# Side-chain swaps in a minibinder against a YigZ family protein

The target was a YigZ family protein from the Terrabacteria group, possibly a single domain of it. Its site consisted mainly of two helical stretches and their adjoining loops, where aliphatic side chains and glycines lay among glutamines and a few charged residues.

Target sequence: MTPYITIAHDGEYEFSEKKSRFICQMARVKSDEAAQTFITEIKKKQYKATHNVAAYVLGEHDEIQRAFDDGEPTGTAGVPMLQVIQQMHLKDVVAVTTRYFGGTKLGAGGLIRAYANSVSEAAHHIGLVERRLQKNVSLHITYAQLGTVQNFLEQANQPIAETTYTDVVTVQLFIDANRVAILETELTDRLNGQVHIEIGQDSYREVPLDTKSESL

Starting minibinder, 71 residues: GERERLVREFEGALYLFRRILRLLRNNDGGFGVDPEALQRAFIPDVRQMFEDGEYDFLTRAEFEERLQIVM

The predicted pose of the binder on its target:
């Protein structure tokens, strides 16, 4: 199964190339209708632009893939944008790159590069998230154990969601489902079996992703 | 330096184009773009950009060697 990655939120990025202005606007969309609405609204707002080029991908397995050149030479704009969306494994996104022509032609190679970069730069600027299946895990420990547990979790790069102080200390975690068994074993060994670990429901959570991986 | 960056960007653009051709061929023409027609348009345009000085950080030999990525 391909990871479910998408942009953290709707956003945009602007740059210039050979005096042309390129503005890439991206949004999260879940339907063909929502994607087309986004494209149409941008065309209305940017109606004086030379081109409003669009691409989008819908579905966890890229079931819907669309690309539109909007008057750029066929294949030089929309398909490059779509290729980047797929290469970055982005799901359920639409991108519209508006070009204001600046008087200098870019050629087919230049257009392909500019439109591809418009998507990768916008996605990097916005930030990415990965949807992960996580479990809600509660650790019930003594006050004497708290330092050991906090140190263990820090070394494991496991964030603590909440710590509650009663007659015992309850530490709540959201852990990737594939890491729960390992953490349970290591923590139980570290605490000589003297820990109560409560494993709760599965849930999908969006976790920020390091966008340096946008490299081709 | 600056030259090495420009060379990497040029090579990256060629690899990008190669991936675009693969995408088009794998989608059985579903985007209304003939990959062979796109290639026939792309290569002369890039060669013209070289003749226009856009890739002056490369010799002709270096340019043609890299262009093979999309040939």

All structures and outcomes here were computed, and none of the estimated effects on binding was checked by experiment.

At the start, the binder's first helix lay across target Val79, Pro80, Leu82, Gln83, Ile112 and Ala116. The following loop reached target Gln65, Thr74 and Gly75, while the second helix met Ala108, Gly109 and Ile112. Each candidate carried one swap in the binder and was compared with the parent, the best design up to that point.

## Glu54Tyr

Glu54Tyr underperformed the parent in silico. The glutamate, in a loop after the second helix, had formed a salt bridge with target Lys18. A neutral tyrosine cannot supply that charge pairing, which may explain the loss, although the candidate could not be placed reliably on the target.

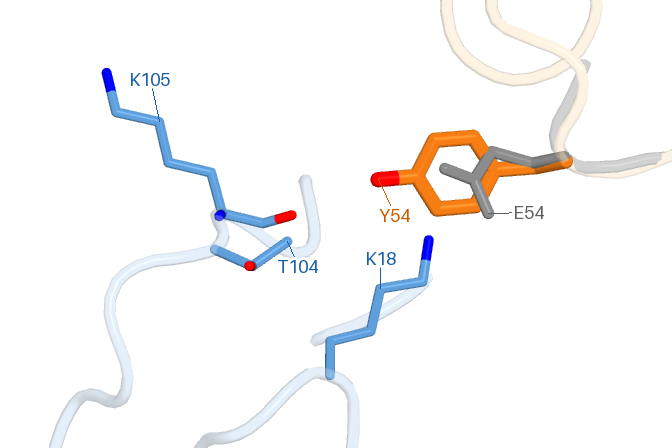
Glu54Tyr laid onto the parent's pose, with the old side chain in gray, the new one in orange, and target Lys18, Thr104 and Lys105 in blue. Throughout, dashed lines are the polar contacts of just the one model drawn; a bond that most other predictions lack is treated as absent in the text.

## Arg19His

By the model, Arg19His made binding less likely. In the parent, this first-helix arginine rested against target Gln83. Histidine is shorter and less flexible and might not span the same gap, but the candidate's pose was too uncertain to check.

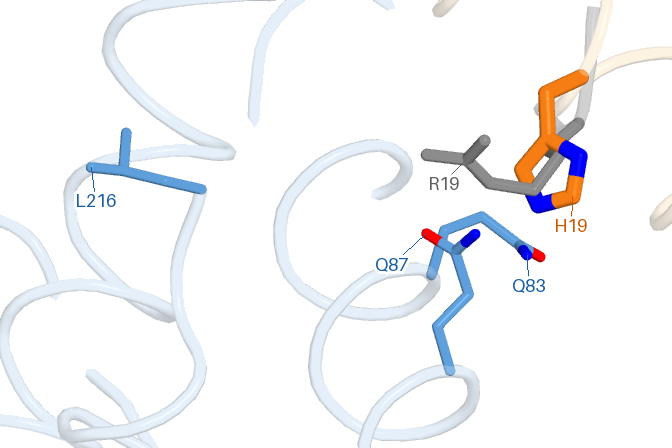
Arg19His with target Gln83, Gln87 and Leu216.

## Leu23Arg

The Leu23Arg swap was predicted to be damaging. Leu23, late in the first helix, had lain against target Leu82 and Gln83. No dependable pose emerged with arginine, so it is only an inference that a long, charged side chain fitted poorly beside the target's leucine.

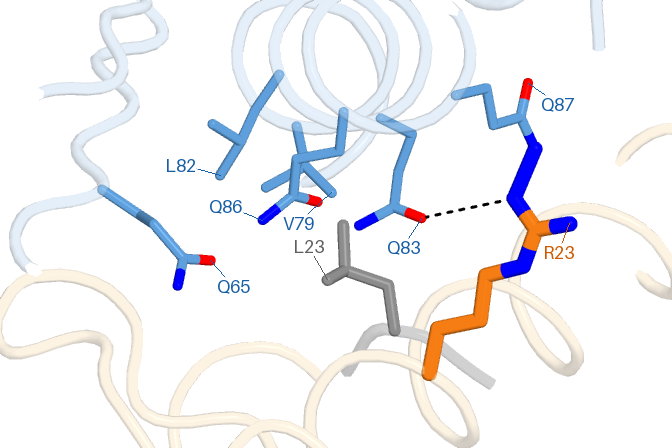
Leu23Arg among target Gln65, Val79, Leu82, Gln83, Gln86 and Gln87.

## Gly32Asn

Gly32Asn brought a predicted loss. This loop glycine only grazed target Thr74, and the candidate's placement was unresolved, so the contacts explained little. Glycine allows backbone conformations that are costly for most residues, and the loop may have relied on that freedom.

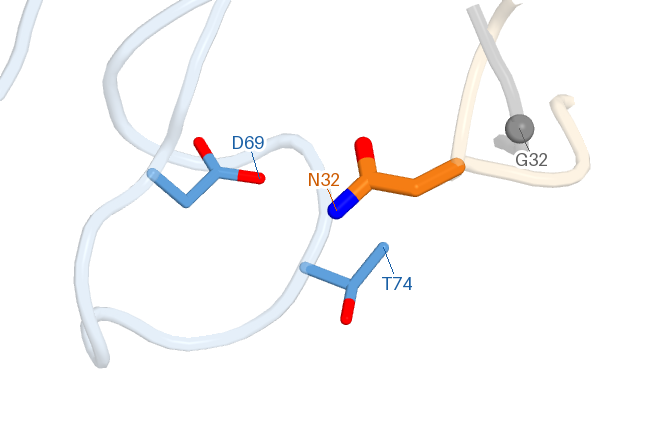
Gly32Asn laid onto the parent's pose, with target Asp69 and Thr74.

## Leu23Val

With Leu23Val, the candidate underperformed in silico, leaving the starting design as the parent. Valine kept the hydrophobic character, but it is shorter than leucine and less favorable in a helix. It may have loosened the contact with target Leu82 and Gln83 in this parent, though there was no trustworthy pose to confirm that.

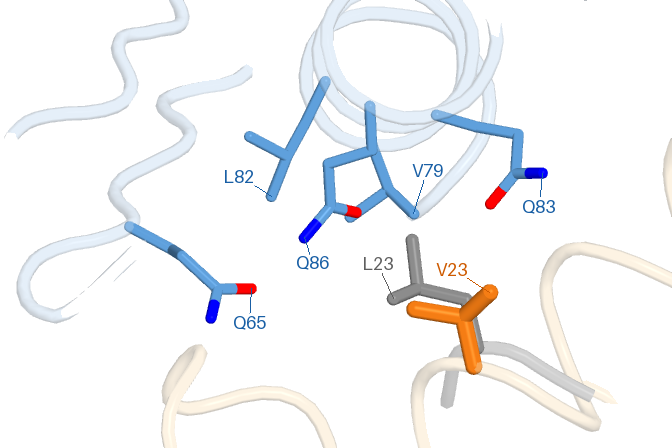
Leu23Val with target Gln65, Val79, Leu82, Gln83 and Gln86.

## Gly30Lys

Gly30Lys produced a large predicted gain and was carried forward. The glycine, in the loop after the first helix, had made no consistent contact, and the lysine merely brushed target Gln65. So faint a contact did not account for the size of the effect. Added positive charge on an acidic binder, or a change in the loop's preferred shape, might have contributed.

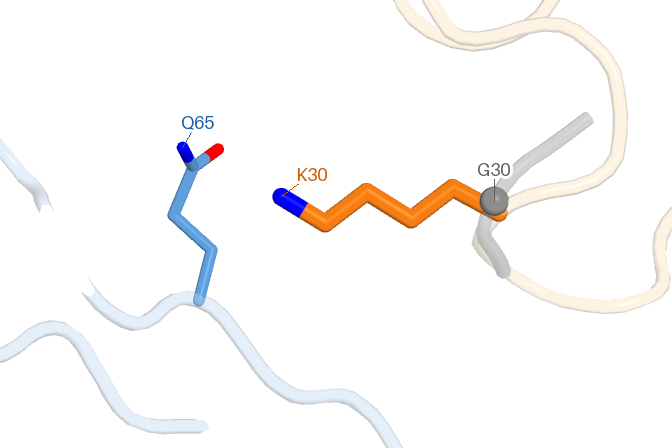
Gly30Lys beside target Gln65.

## Lys30Ser

The Lys30Ser candidate was far less likely to bind, by the model, and lysine stayed. Serine lost the light touch on target Gln65 and formed nothing lasting in its place. Since glycine and serine both fared much worse than lysine, the benefit probably came from length or charge, beyond simply having a side chain in the loop.

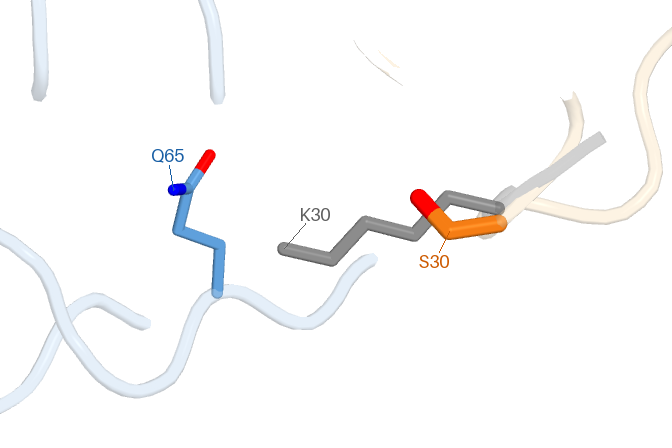
Lys30Ser beside target Gln65.

## Ala13Phe

Ala13Phe outperformed the parent in silico by a wide margin and joined Lys30 in the new parent. From the first helix, alanine had scarcely reached target Arg113, whereas the phenyl ring lay against Gly109, Ile112 and Arg113. That patch offered exposed backbone at the glycine, a branched hydrocarbon and the aliphatic stem of an arginine, a plausible seat for a large nonpolar group.

Other contacts shifted too. Binder Asp45 gained packing against target Gly109 and a hydrogen bond to the Gly110 backbone. Binder Leu16 left target Ile112 and Ala116 and settled on Gln83, from which binder Leu23 eased away. Some of the gain may have come from this rearrangement.

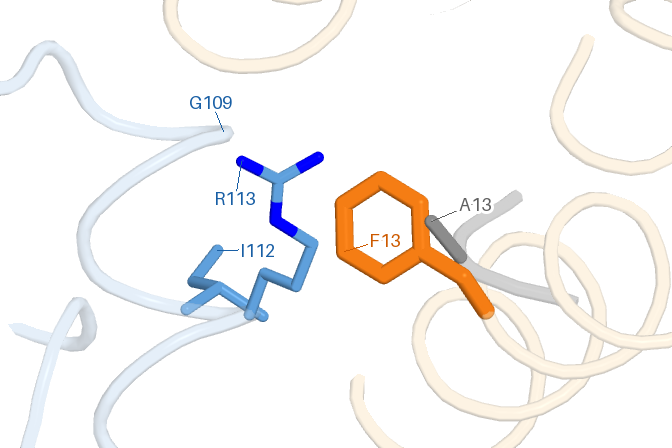
Ala13Phe with target Gly109, Ile112 and Arg113.

## Ala41Ile

Predicted binding was essentially unchanged by Ala41Ile, and the swap was not kept. In the second helix, isoleucine turned a glancing contact with target Ala108 into proper packing. Binder Leu16 regained target Ala116 and binder Leu23 regained Gln83, but binder Phe13, Leu16 and Asp45 lost their packing on target Ile112, Gln83 and Gly109, respectively. The gains and losses may have cancelled.

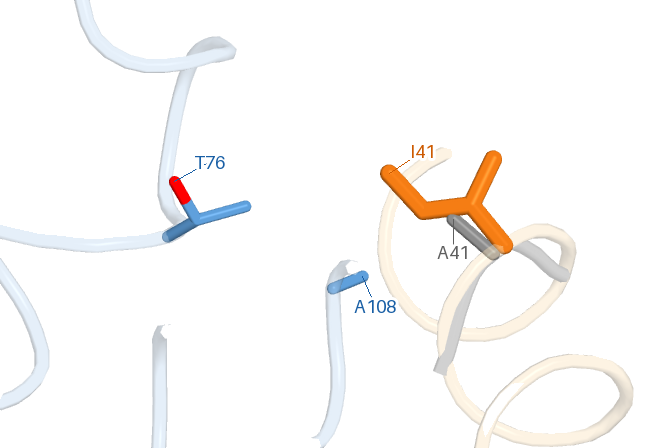
Ala41Ile with target Thr76 and Ala108.

## Leu67Met

Leu67Met was predicted to be tolerated, without benefit, so the parent stood. Neither side chain at this third-helix position engaged the target, and the binder's fold presumably accommodated one hydrophobic residue about as well as the other.

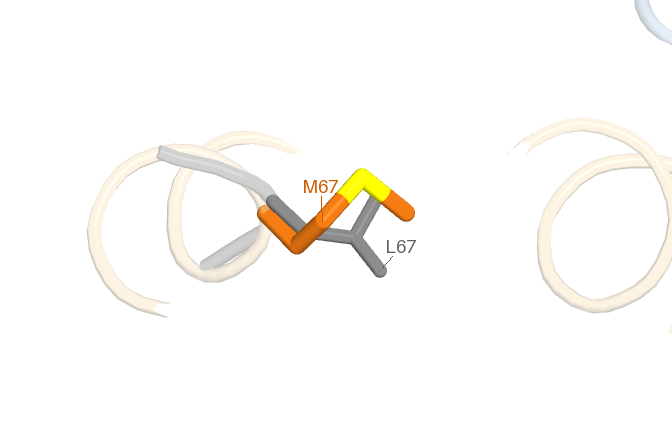
Leu67Met, with no target residue near enough to draw.

## Gly12Ala

The Gly12Ala candidate ran level with the parent in silico and was set aside. Although next to Phe13 in the first helix, neither residue held a contact with the target. Alanine usually stabilizes a helix relative to glycine, but no advantage showed here.

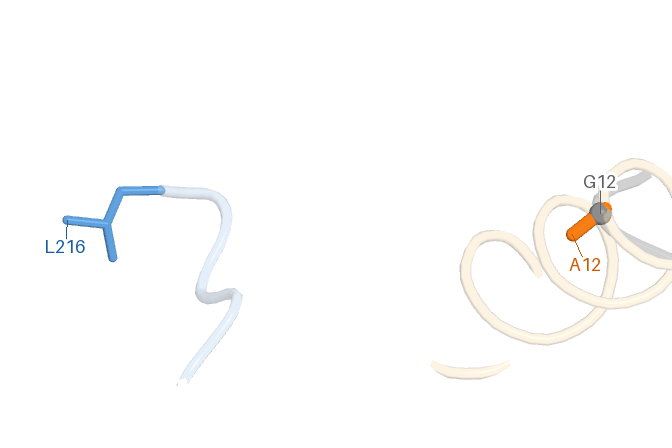
Gly12Ala with target Leu216.

## Leu23Asn

Leu23Asn left the design about as likely to bind, by the model, and leucine was retained. In this parent, Leu23 only skimmed target Gln65, Val79, Leu82, Gln83 and Gln86. Asparagine made a hydrogen bond to Gln83, while binder Arg19 lost its packing on that same glutamine.

The new bond may have offered compensation that arginine and valine could not. Those swaps, however, were made when Leu23 was more closely packed and Lys30 and Phe13 were absent, so the position may simply have come to matter less.

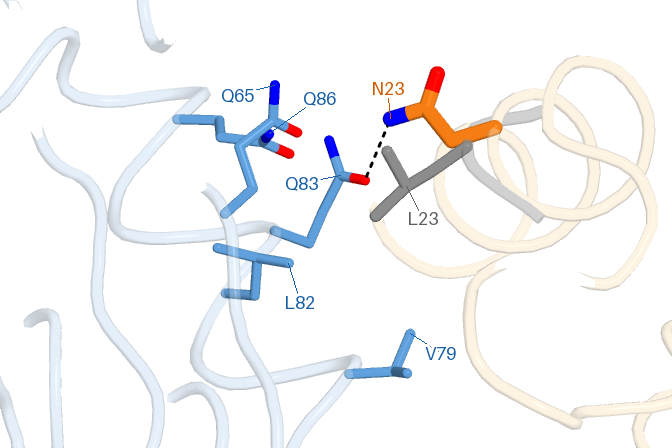
Leu23Asn among target Gln65, Val79, Leu82, Gln83 and Gln86.

## Met49Leu

Met49Leu gave neither a predicted gain nor a loss and was not adopted. In the parent, this second-helix methionine lay over target Gly109, Gly110 and Arg113. The shorter leucine made only marginal contact with them and with Lys18, and binder Phe13 came off target Ile112. Close packing by the methionine was apparently dispensable.

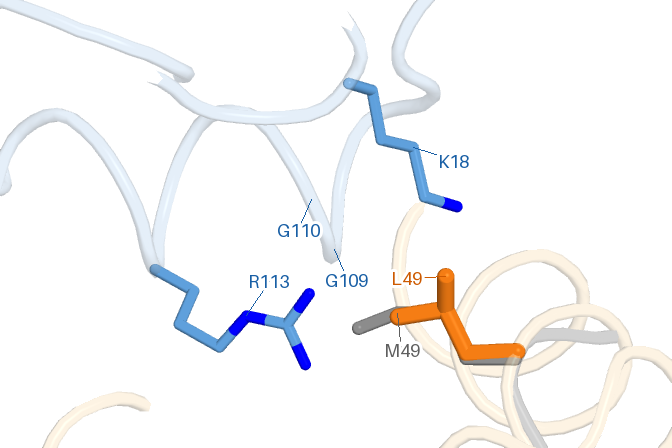
Met49Leu with target Lys18, Gly109, Gly110 and Arg113.

## Val7Ala

The model rated Val7Ala about equal to the parent, which stayed in place. Neither residue, early in the first helix, made a persistent contact with the target. Binder Arg19 stopped packing against target Gln87, at no evident cost.

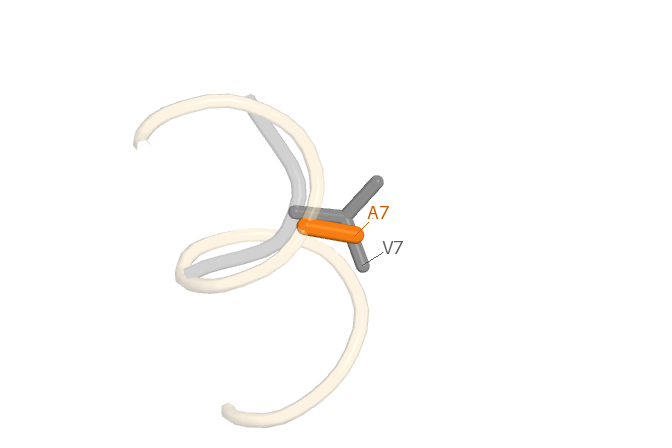
Val7Ala, with no target residue within drawing range.

## Phe17Met

Phe17Met was predicted to be neutral and was not carried forward. From the first helix, methionine leaned on target Ile112 as phenylalanine had. This suggested that nonpolar bulk was sufficient there, with no special need for an aromatic ring.

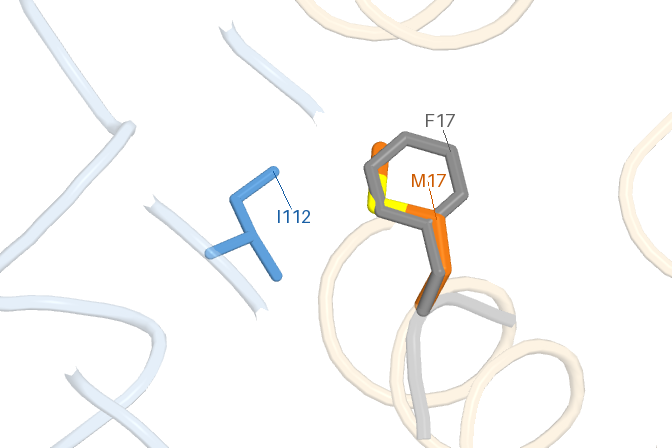
Phe17Met beside target Ile112.

## Phe13Leu

In silico, Phe13Leu roughly matched the parent, and phenylalanine remained. Leucine kept the packing against target Arg113 but gave up that on Gly109 and Ile112. Taken with the much poorer showing of alanine, this suggested that the useful feature was a nonpolar side chain large enough to lie against Arg113.

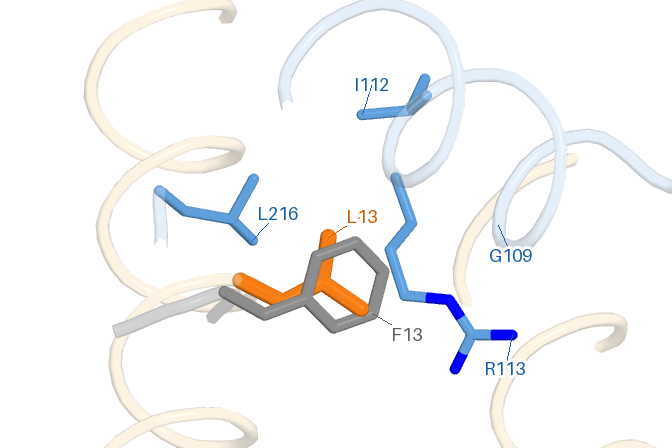
Phe13Leu with target Gly109, Ile112, Arg113 and Leu216.

## Asp45Gln

A predicted loss followed from Asp45Gln, so aspartate was kept. From the second helix, Asp45 had nestled against target Gly107 and Gly109 and hydrogen-bonded to the backbone of Gly109 and Gly110. These residues lay at the start of a target helix, where free backbone NH groups typically suit a carboxylate.

The longer, neutral glutamine lay against Gly107 and Ala108 and bonded to the Ala108 backbone instead. Binder Phe13, Leu16 and Met49 lost packing on target Ile112, Gln83 and Gly109, respectively, while binder Leu16 returned to target Ile112 and Ala116, and binder Leu23 to Gln83. Losing a charged cap on the target helix was a plausible cause of the decline.

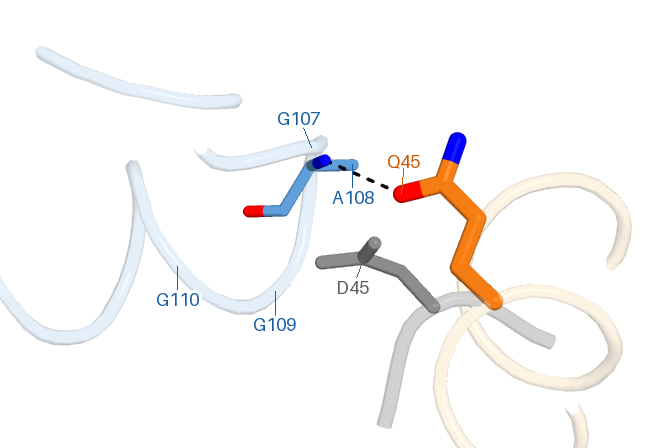
Asp45Gln with target Gly107, Ala108, Gly109 and Gly110.

## Tyr15Arg

Tyr15Arg made no appreciable difference to predicted binding and was not retained. Neither side chain at this first-helix position had a stable contact with the target. Added positive charge, then, did not help at every position on the binder.

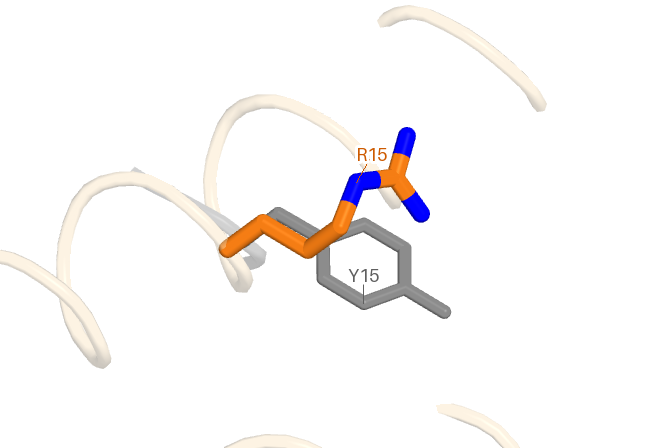
Tyr15Arg, with no target residue close enough to show.

## The Ala13Phe/Gly30Lys design

The best design overall was Ala13Phe/Gly30Lys, which far outperformed the start in silico and had a confidently modelled interface.

Final sequence: GERERLVREFEGFLYLFRRILRLLRNNDGKFGVDPEALQRAFIPDVRQMFEDGEYDFLTRAEFEERLQIVM

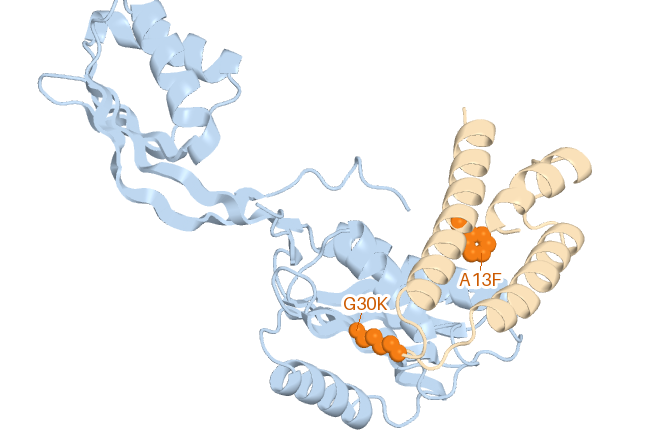
The whole final complex, with the target in pale blue, the binder in pale orange, and the Ala13Phe/Gly30Lys side chains as orange spheres.

## What the target wanted from a binder

The predictions favored nonpolar cover over target Gly109, Ile112 and Arg113. Binder position 13 did best with a large hydrophobic residue, phenylalanine or leucine, and position 17 accepted phenylalanine or methionine. Binder Leu38 and Phe42 added to that cover, while Ile20, Leu24, Phe31 and Val33 lay along the target stretch from Thr74 to Gln83, as did Leu16. None of these supporting residues was varied, so their preferences remained unknown.

Among polar residues, the model preferred aspartate at binder position 45, against the backbone of target Gly109 and Gly110. It also favored glutamate at 54, which ended up paired with target Lys18 and Arg113 despite the nearby Glu17, and arginine at 19, which reached target Gln83 and Gln87. Lysine at binder position 30 was strongly favored, for reasons the contacts left open.

The choices to avoid, by these predictions, were above all glycine or serine at 30 and alanine at 13, followed by glutamine at 45. In the starting design, tyrosine at 54, histidine at 19, asparagine at 32, and arginine or valine at 23 were also unfavorable, although a later parent tolerated asparagine at 23. The swaps at 41 and 49, and those off the interface at 7, 12, 15 and 67, offered no predicted advantage.